# A helical minibinder against a Planctomycetota GAF domain protein

The target was an NLP1-9 GAF domain-containing protein from Planctomycetota, possibly just one domain of it: MDSAKMLSTMEGICNQHGWHLGVFYLLEDDRLNCAGQETCIKNPHLRAYQEECKKYKFKKGVGVPGRVWQNQNYEWVNNVQNLDVSEYPRAAPAKTMGIKASLGVPYKQDGNFMGVMEFFNINKVECDSAMVQDIMKKCGG

The starting design was a three-helix minibinder of 73 residues: NKEEVIEQAEKVVEEVKSIGDPEEAYKILSAAYDALEEYPDDPEANELKEKVDELMIEAVKKVAAKQYEEANQ

Backbone model:
């Protein structure tokens, strides 16, 4: 995977659409692992959440990253504050950090699924189909 | 003012040592962090901000650990 291109894509999406944090979960064998160094932090408070994300390894179908992987389509979370640990394994730290809106999208390079990009906002954000389509296209979809 | 913000942040750093609820600890640390950000060129404020940031990371780790323990009860 071209990590520089992935990071540039993430940074561009965060800047253009106002996301406070972007993280990437790389597919390695049967798990999605947060790369740690491949992140975009636009709100310094969310550094603590980004650090916590490094500890999570998602199986197919588990959490937003796992469901995005399974379905090969985006997942919009209107308000993370309304989810529990069975739906969202990072529920308690996400709630403490004040995270509201979240978007997961499959990331592809040259038609190959590489992993899942996740974006987070501490404000409520309306799901805009034009925004989601733009992000999906930029992520190789 | 700057002196008050630094003094309050130092007090917060000591107070969180005795706060058992990591969510409560995170909230007061976050407020101290925001106050220190108003003085970005002050070396003392910046040093304290780094200490507060480390404690915020620790608090979030404790929140996640508490959730994990509760899920396995």
């Amino acid at each position: 995977m071209d990590s520089a291109k992935m990071l540039s894509t993430m940074e561009g999406i965060c800047n253009q659409h106002g996301w406070h944090l972007g993280v990437f979960y790389l597919l390695e064998d049967d798990r999605l692992n947060c790369a740690g160094q491949e992140t975009c932090i636009k709100n310094p408070h969310l550094r603590a959440y980004q650090e916590e994300c490094k500890k999570y390894k998602f199986k197919k179908g588990v959490g937003v990253p796992g469901r995005v992987w399974q379905n090969q389509n985006y997942e919009w979370v209107n308000n993370v504050q309304n989810l529990d640990v069975s739906e969202y394994p990072r529920a308690a730290p996400a709630k403490t950090m004040g995270i509201k809106a979240s978007l997961g999208v499959p990331y592809k390079q040259d038609g190959n699924f590489m992993g899942v990009m996740e974006f987070f906002n501490i404000n409520k954000v309306e799901c805009d189909s034009a925004m989601v389509q733009d992000i999906m296209k930029k992520c190789g979809g | 003012n700057k002196e008050e913000v630094i003094e309050q942040a130092e007090k917060v750093v000591e107070e969180v040592k005795s706060i058992g609820d990591p969510e409560e600890a995170y909230k007061i640390l976050s407020a101290a962090y925001d106050a220190l950000e108003e003085y970005p060129d002050d070396p003392e404020a910046n040093e304290l901000k780094e200490k507060v940031d480390e404690l915020m990371i620790e608090a979030v780790k404790k929140v996640a650990a508490k959730q994990y323990e509760e899920a396995n009860q």

The site ran from the target's P44–H45 loop, along the helix carrying A48, E51, E52 and K55, to a largely nonpolar patch of V85, P89, A92, P93, T96 and M97. The binder's helix 2 met H45 and the T96–M97 pair, while helix 3 followed the target helix toward A92 and P93. All structures and outcomes here were computed by a prediction model, not measured, and real binding may differ.

Each design was made from the working design, the best so far, and compared with it. Changes always refer to binder residues.

## Helices 2 and 3 across the site

The first design combined Y26D, I57L and Q67M, and its predicted effect was negative. Y26 had rested on the target's T96 and M97, and I57 on A48 and E51. Q67 had touched V85 and A92 and hydrogen-bonded to the backbone of P89 and A92. The variant could not be placed reliably. Trading an aromatic ring for a charge and losing the glutamine amide were both plausible costs, but neither was isolated.

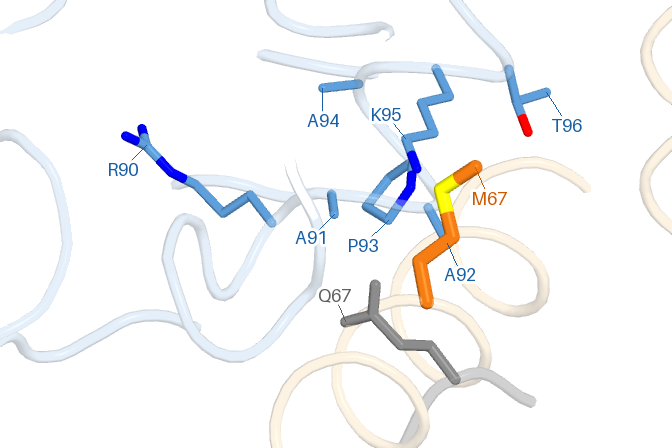
Q67M, overlaid on the earlier pose near target residues A92, P93 and T96, with the old side chain gray, the new one orange and the target blue. These views use one predicted model apiece and draw its polar contacts as dashes; the text goes by what most predictions agree on, which may be fewer bonds.

M56L, alone in helix 3, also came out behind in the prediction. The methionine had lain against the target's H45, and with leucine the binder's position became uncertain. Perhaps the shorter, branched side chain could not follow the imidazole ring as a flexible methionine could.

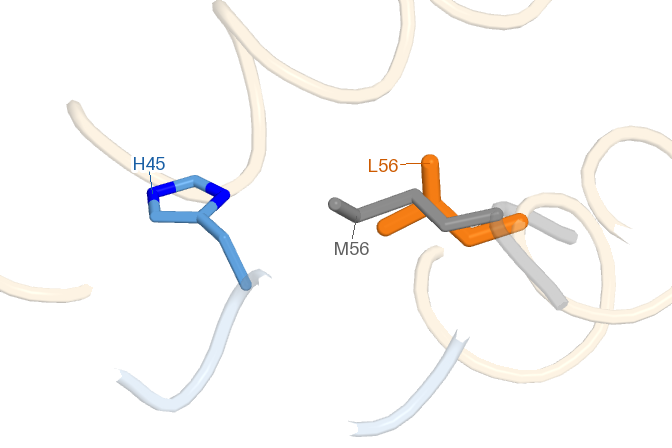
M56L beside the target's H45, with the variant laid onto the earlier pose.

Together, E37R, I57A and Q67E were computed to be unfavorable. E37, in helix 2, had only grazed the target's P44. Alanine removed most of the side chain that had covered A48 and E51, and glutamate at 67 could no longer donate hydrogen bonds to backbone carbonyls. No dependable complex emerged, and the cost could not be divided among the changes.

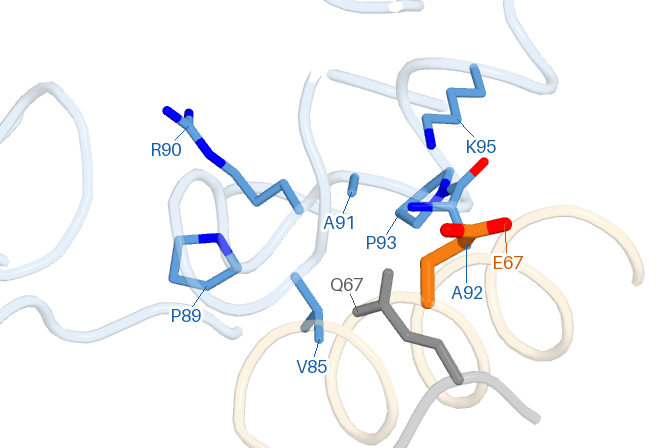
Q67E, superimposed on the earlier pose, among target residues including V85, P89 and A92.

## Helix 1 and the H45 contact

K11R left the prediction essentially unchanged. Neither lysine nor arginine made a lasting contact with the target from this helix 1 position, and the charge was preserved. The starting sequence remained the working design.

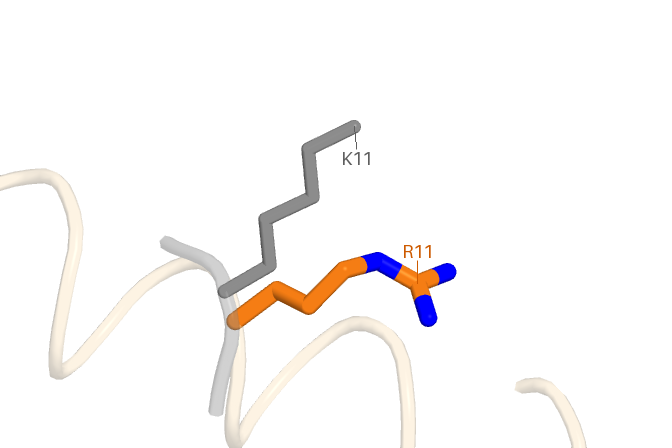
K11R, with no target residue near enough to draw.

For D34P, the predicted effect was negative. The aspartate in helix 2 had formed a hydrogen bond with the target's H45, and the variant had no well-defined pose. Proline offers no such side-chain partner and also lacks the backbone NH that a helix needs, so either defect could have mattered.

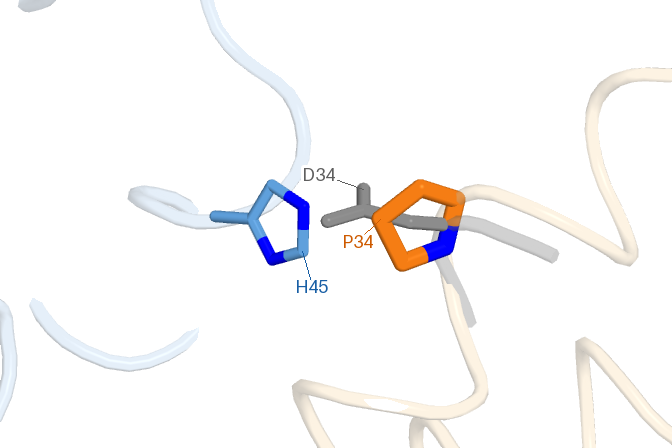
D34P next to the target's H45, shown on the earlier pose.

## The middle of helix 3 and its neighbors

V63L fell far behind in the prediction. Valine had sat against the target's A92, P93 and T96, whereas the leucine variant found no convincing placement. Both residues are hydrophobic, so I would suspect shape: the longer leucine may have held the helix off a closely fitting surface.

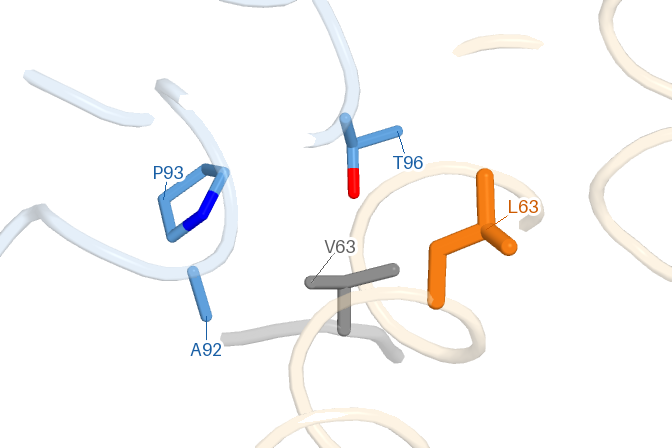
V63L facing target residues A92, P93 and T96.

A64G was computed to be favorable and entered the working design. The alanine had pressed against the target's E52 and P93. Glycine only brushed those residues and Y56, but the binder's V60 now reached the target's M97. Glycine usually costs helix stability, so the likely compensation was that removing a methyl group let the helix settle closer.

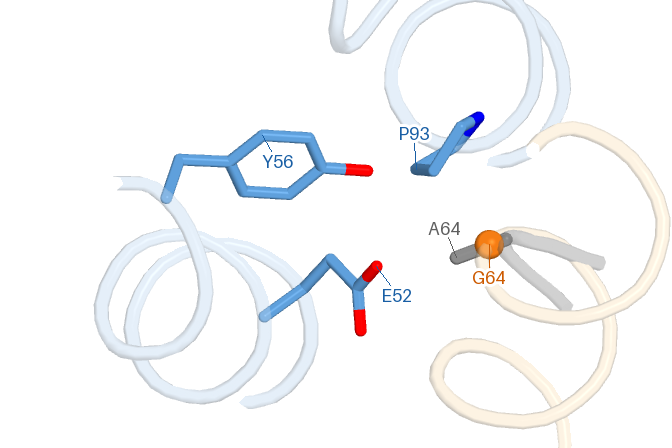
A64G with target residues E52, Y56 and P93.

The next design carried E23I, K61M and G64H, and the predicted effect was strongly negative. E23, in helix 2, had made marginal contact with the target's T96. K61 had shared a hydrogen bond with K55 that involved the backbone, and G64 had lain lightly over E52, Y56 and P93. The new pose was unreliable. A histidine ring where glycine had been preferred to alanine suggested crowding, though the other changes may have contributed.

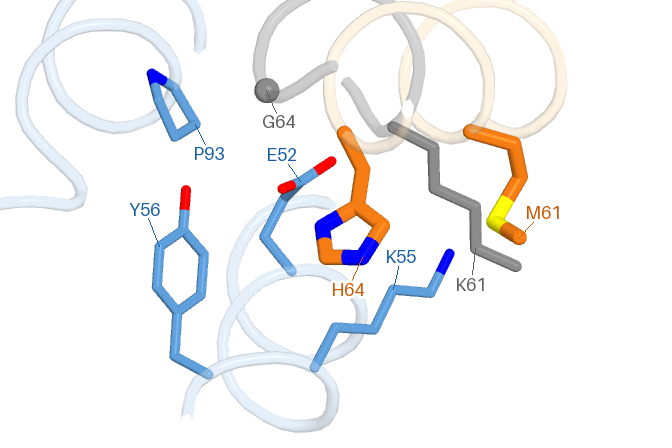
G64H and K61M near target residues E52, K55, Y56 and P93.

D34K came out well behind in the prediction. In place of the aspartate's hydrogen bond to the target's H45, it offered a long cationic side chain, and the model could not settle on a complex. Lysine suits a helix, so this result and D34P together pointed toward the loss of a short hydrogen-bond acceptor as the shared problem.

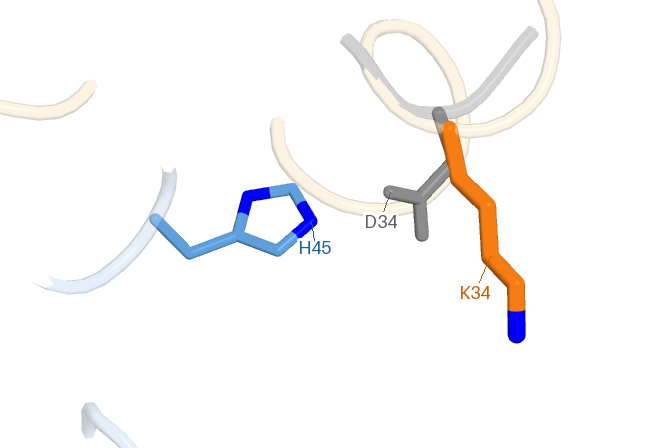
D34K beside the target's H45.

With K61A, the predicted effect was positive, and the alanine was carried forward alongside G64. The hydrogen bond to the target's K55 disappeared, leaving only glancing contact with E52 and K55. The contacts alone did not explain the gain. Removing a positive charge near K55 may have helped, as may alanine's preference for helices.

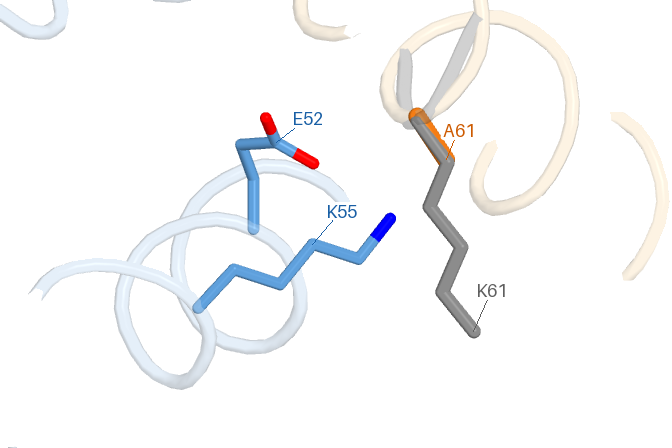
K61A with target residues E52 and K55.

Y33F, A61V and V63A, made together, were computed to be highly unfavorable. Y33 had leaned on the target's P44 and H45 and now lost its hydroxyl. Position 61 gained a β-branched side chain beside E52 and K55, while position 63 gave up much of the bulk that had met A92, P93 and T96. Without a trustworthy pose or separate variants, no single change could be blamed.

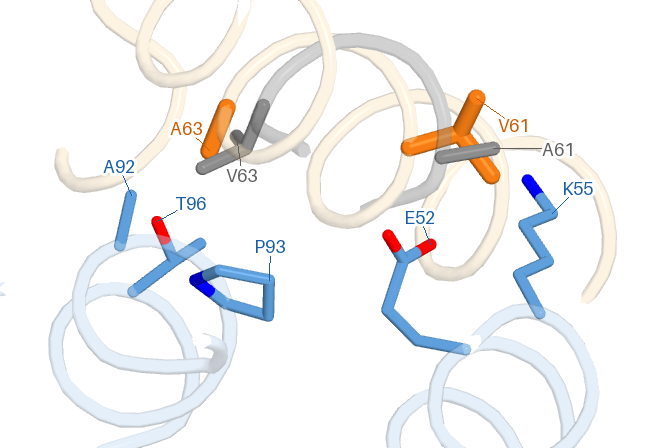
V63A and A61V opposite target residues E52, K55, A92, P93 and T96.

## Helix 3 and the C-terminal end

The design with Q8N, V60I and Y68R came out far ahead in the prediction and became the working design. Position 8, in helix 1, had no persistent target contact before or after. I60 kept the valine's contacts with the target's A48, E52 and M97 and added T96, consistent with an extra carbon filling nonpolar space. Y68 had not engaged the target steadily, but R68 lay along E52, K55 and Y56 and formed a salt bridge with E52, despite the like charge of K55 nearby.

The rest of the interface adjusted too. The binder's E23 now rested on T96, and A71 on Y56 and P89, while Q67 lost its contact with A92 and its hydrogen bonds to the target backbone. I60 and R68 were the likely contributors, but this design could not separate them.

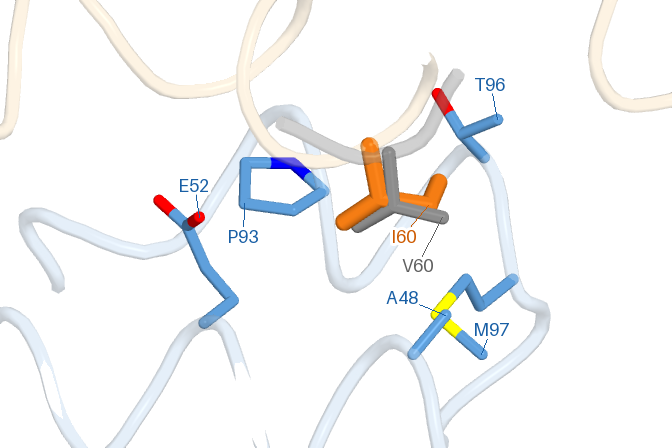
V60I among target residues A48, E52, P93, T96 and M97.

The predicted effect of I57E was sharply negative. Isoleucine had covered the target's A48 and E51, and with glutamate no reliable pose remained. The change probably cost nonpolar packing while also setting a carboxylate against the like charge of E51.

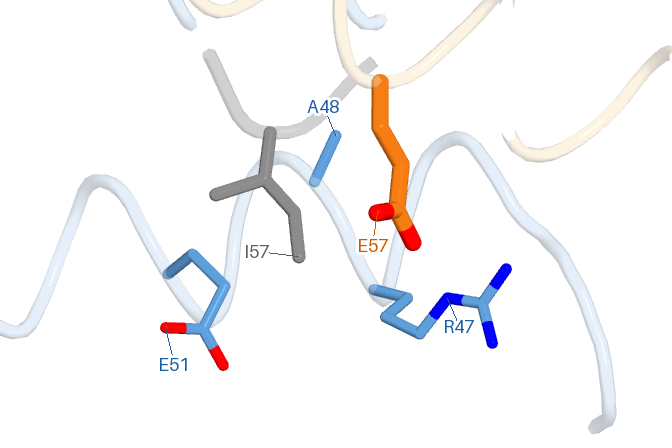
I57E near target residues R47, A48 and E51.

D34E, N72E and Q73L together were computed to be very unfavorable. D34 had hydrogen-bonded to the target's H45. N72 had touched Y56 and hydrogen-bonded to the backbone of K55 and K57, and the terminal Q73 had made backbone-mediated hydrogen bonds with R31 and K59. None of the replacements held a steady contact. The binder's R68 also left E52, K55 and Y56, while Q67 regained its earlier bonds to P89 and A92. The C-terminal end appeared to have let go, though the responsible change was not isolated.

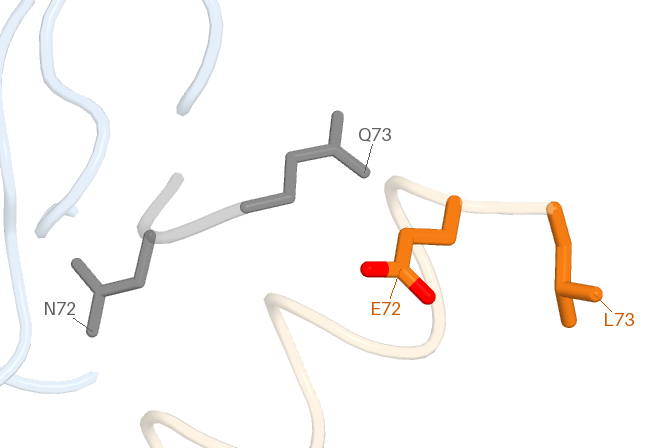
N72E and Q73L, with the old binder laid onto the new pose and no target residue within drawing range.

R68L, on its own, finished far behind in the prediction. Leucine kept neither the salt bridge to the target's E52 nor the packing on K55 and Y56. The binder's A71 came away from Y56 and P89, and N72 lost its bond to the K55 backbone. Q67 returned to the backbone of P89 and A92, and V63 met T96 again, but these did not compensate. I infer that arginine anchored this end of the helix in a way that leucine's hydrophobic bulk could not.

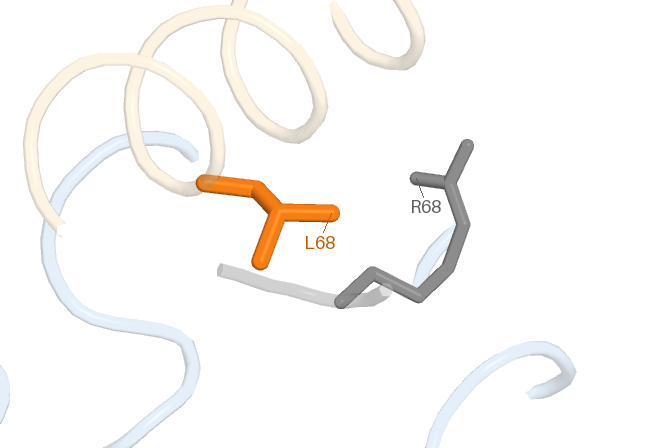
R68L, with the old binder superimposed on the new pose and no target residue close enough to show.

For I57G, the predicted effect was negative, though less severe than for I57E. Of the isoleucine's packing on the target's A48 and E51, only a faint touch on A48 survived. The comparison suggested that losing the nonpolar side chain was costly, and that putting an acid there was costlier still.

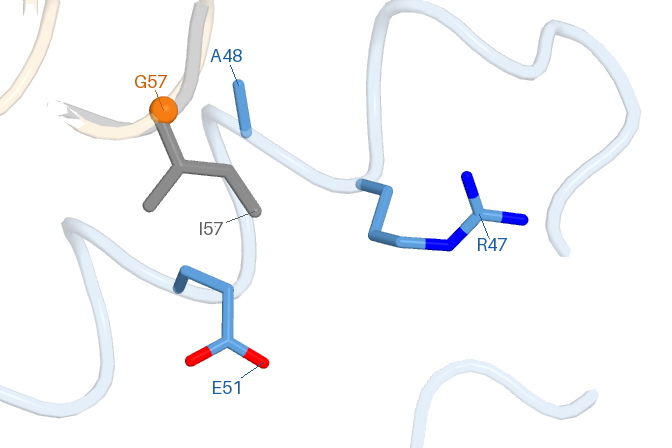
I57G with target residues R47, A48 and E51.

## The interface as a whole

The best design carried Q8N, V60I, K61A, A64G and Y68R. It came out far ahead of the start in the prediction, with a confidently modelled interface.

Its sequence was: NKEEVIENAEKVVEEVKSIGDPEEAYKILSAAYDALEEYPDDPEANELKEKVDELMIEAIAKVGAKQREEANQ

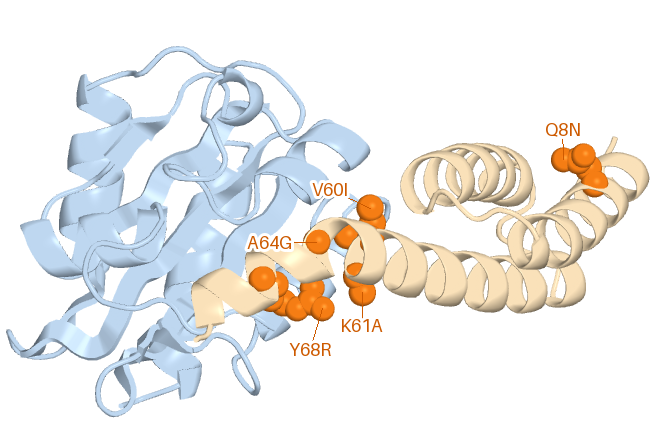
The whole final complex, with the target pale blue, the binder pale orange and the side chains that differ from the start as orange spheres.

The predictions favored a nonpolar strip along binder helix 3: isoleucine at 57 over the target's A48 and E51, isoleucine at 60 between A48, E52, T96 and M97, and a compact valine at 63 on A92 and P93. They preferred small residues alongside it, alanine at 61 and glycine at 64, and methionine over leucine at 56.

Polar contacts flanked that strip. At one end, the predictions favored aspartate at 34 for the target's H45. At the other, they favored arginine at 68 for E52, accompanied by A71 on Y56 and P89 and by hydrogen bonds from N72 and Q73. The binder's Y26 on T96 and M97, Y33 on H45 and D53 paired with R47 also supported the modelled interface, although none was tested alone, and neither was I60.

On these predictions, the things to avoid are an acid or glycine at 57, lysine or proline at 34, leucine at 56, 63 or 68, and probably any bulky side chain at 64.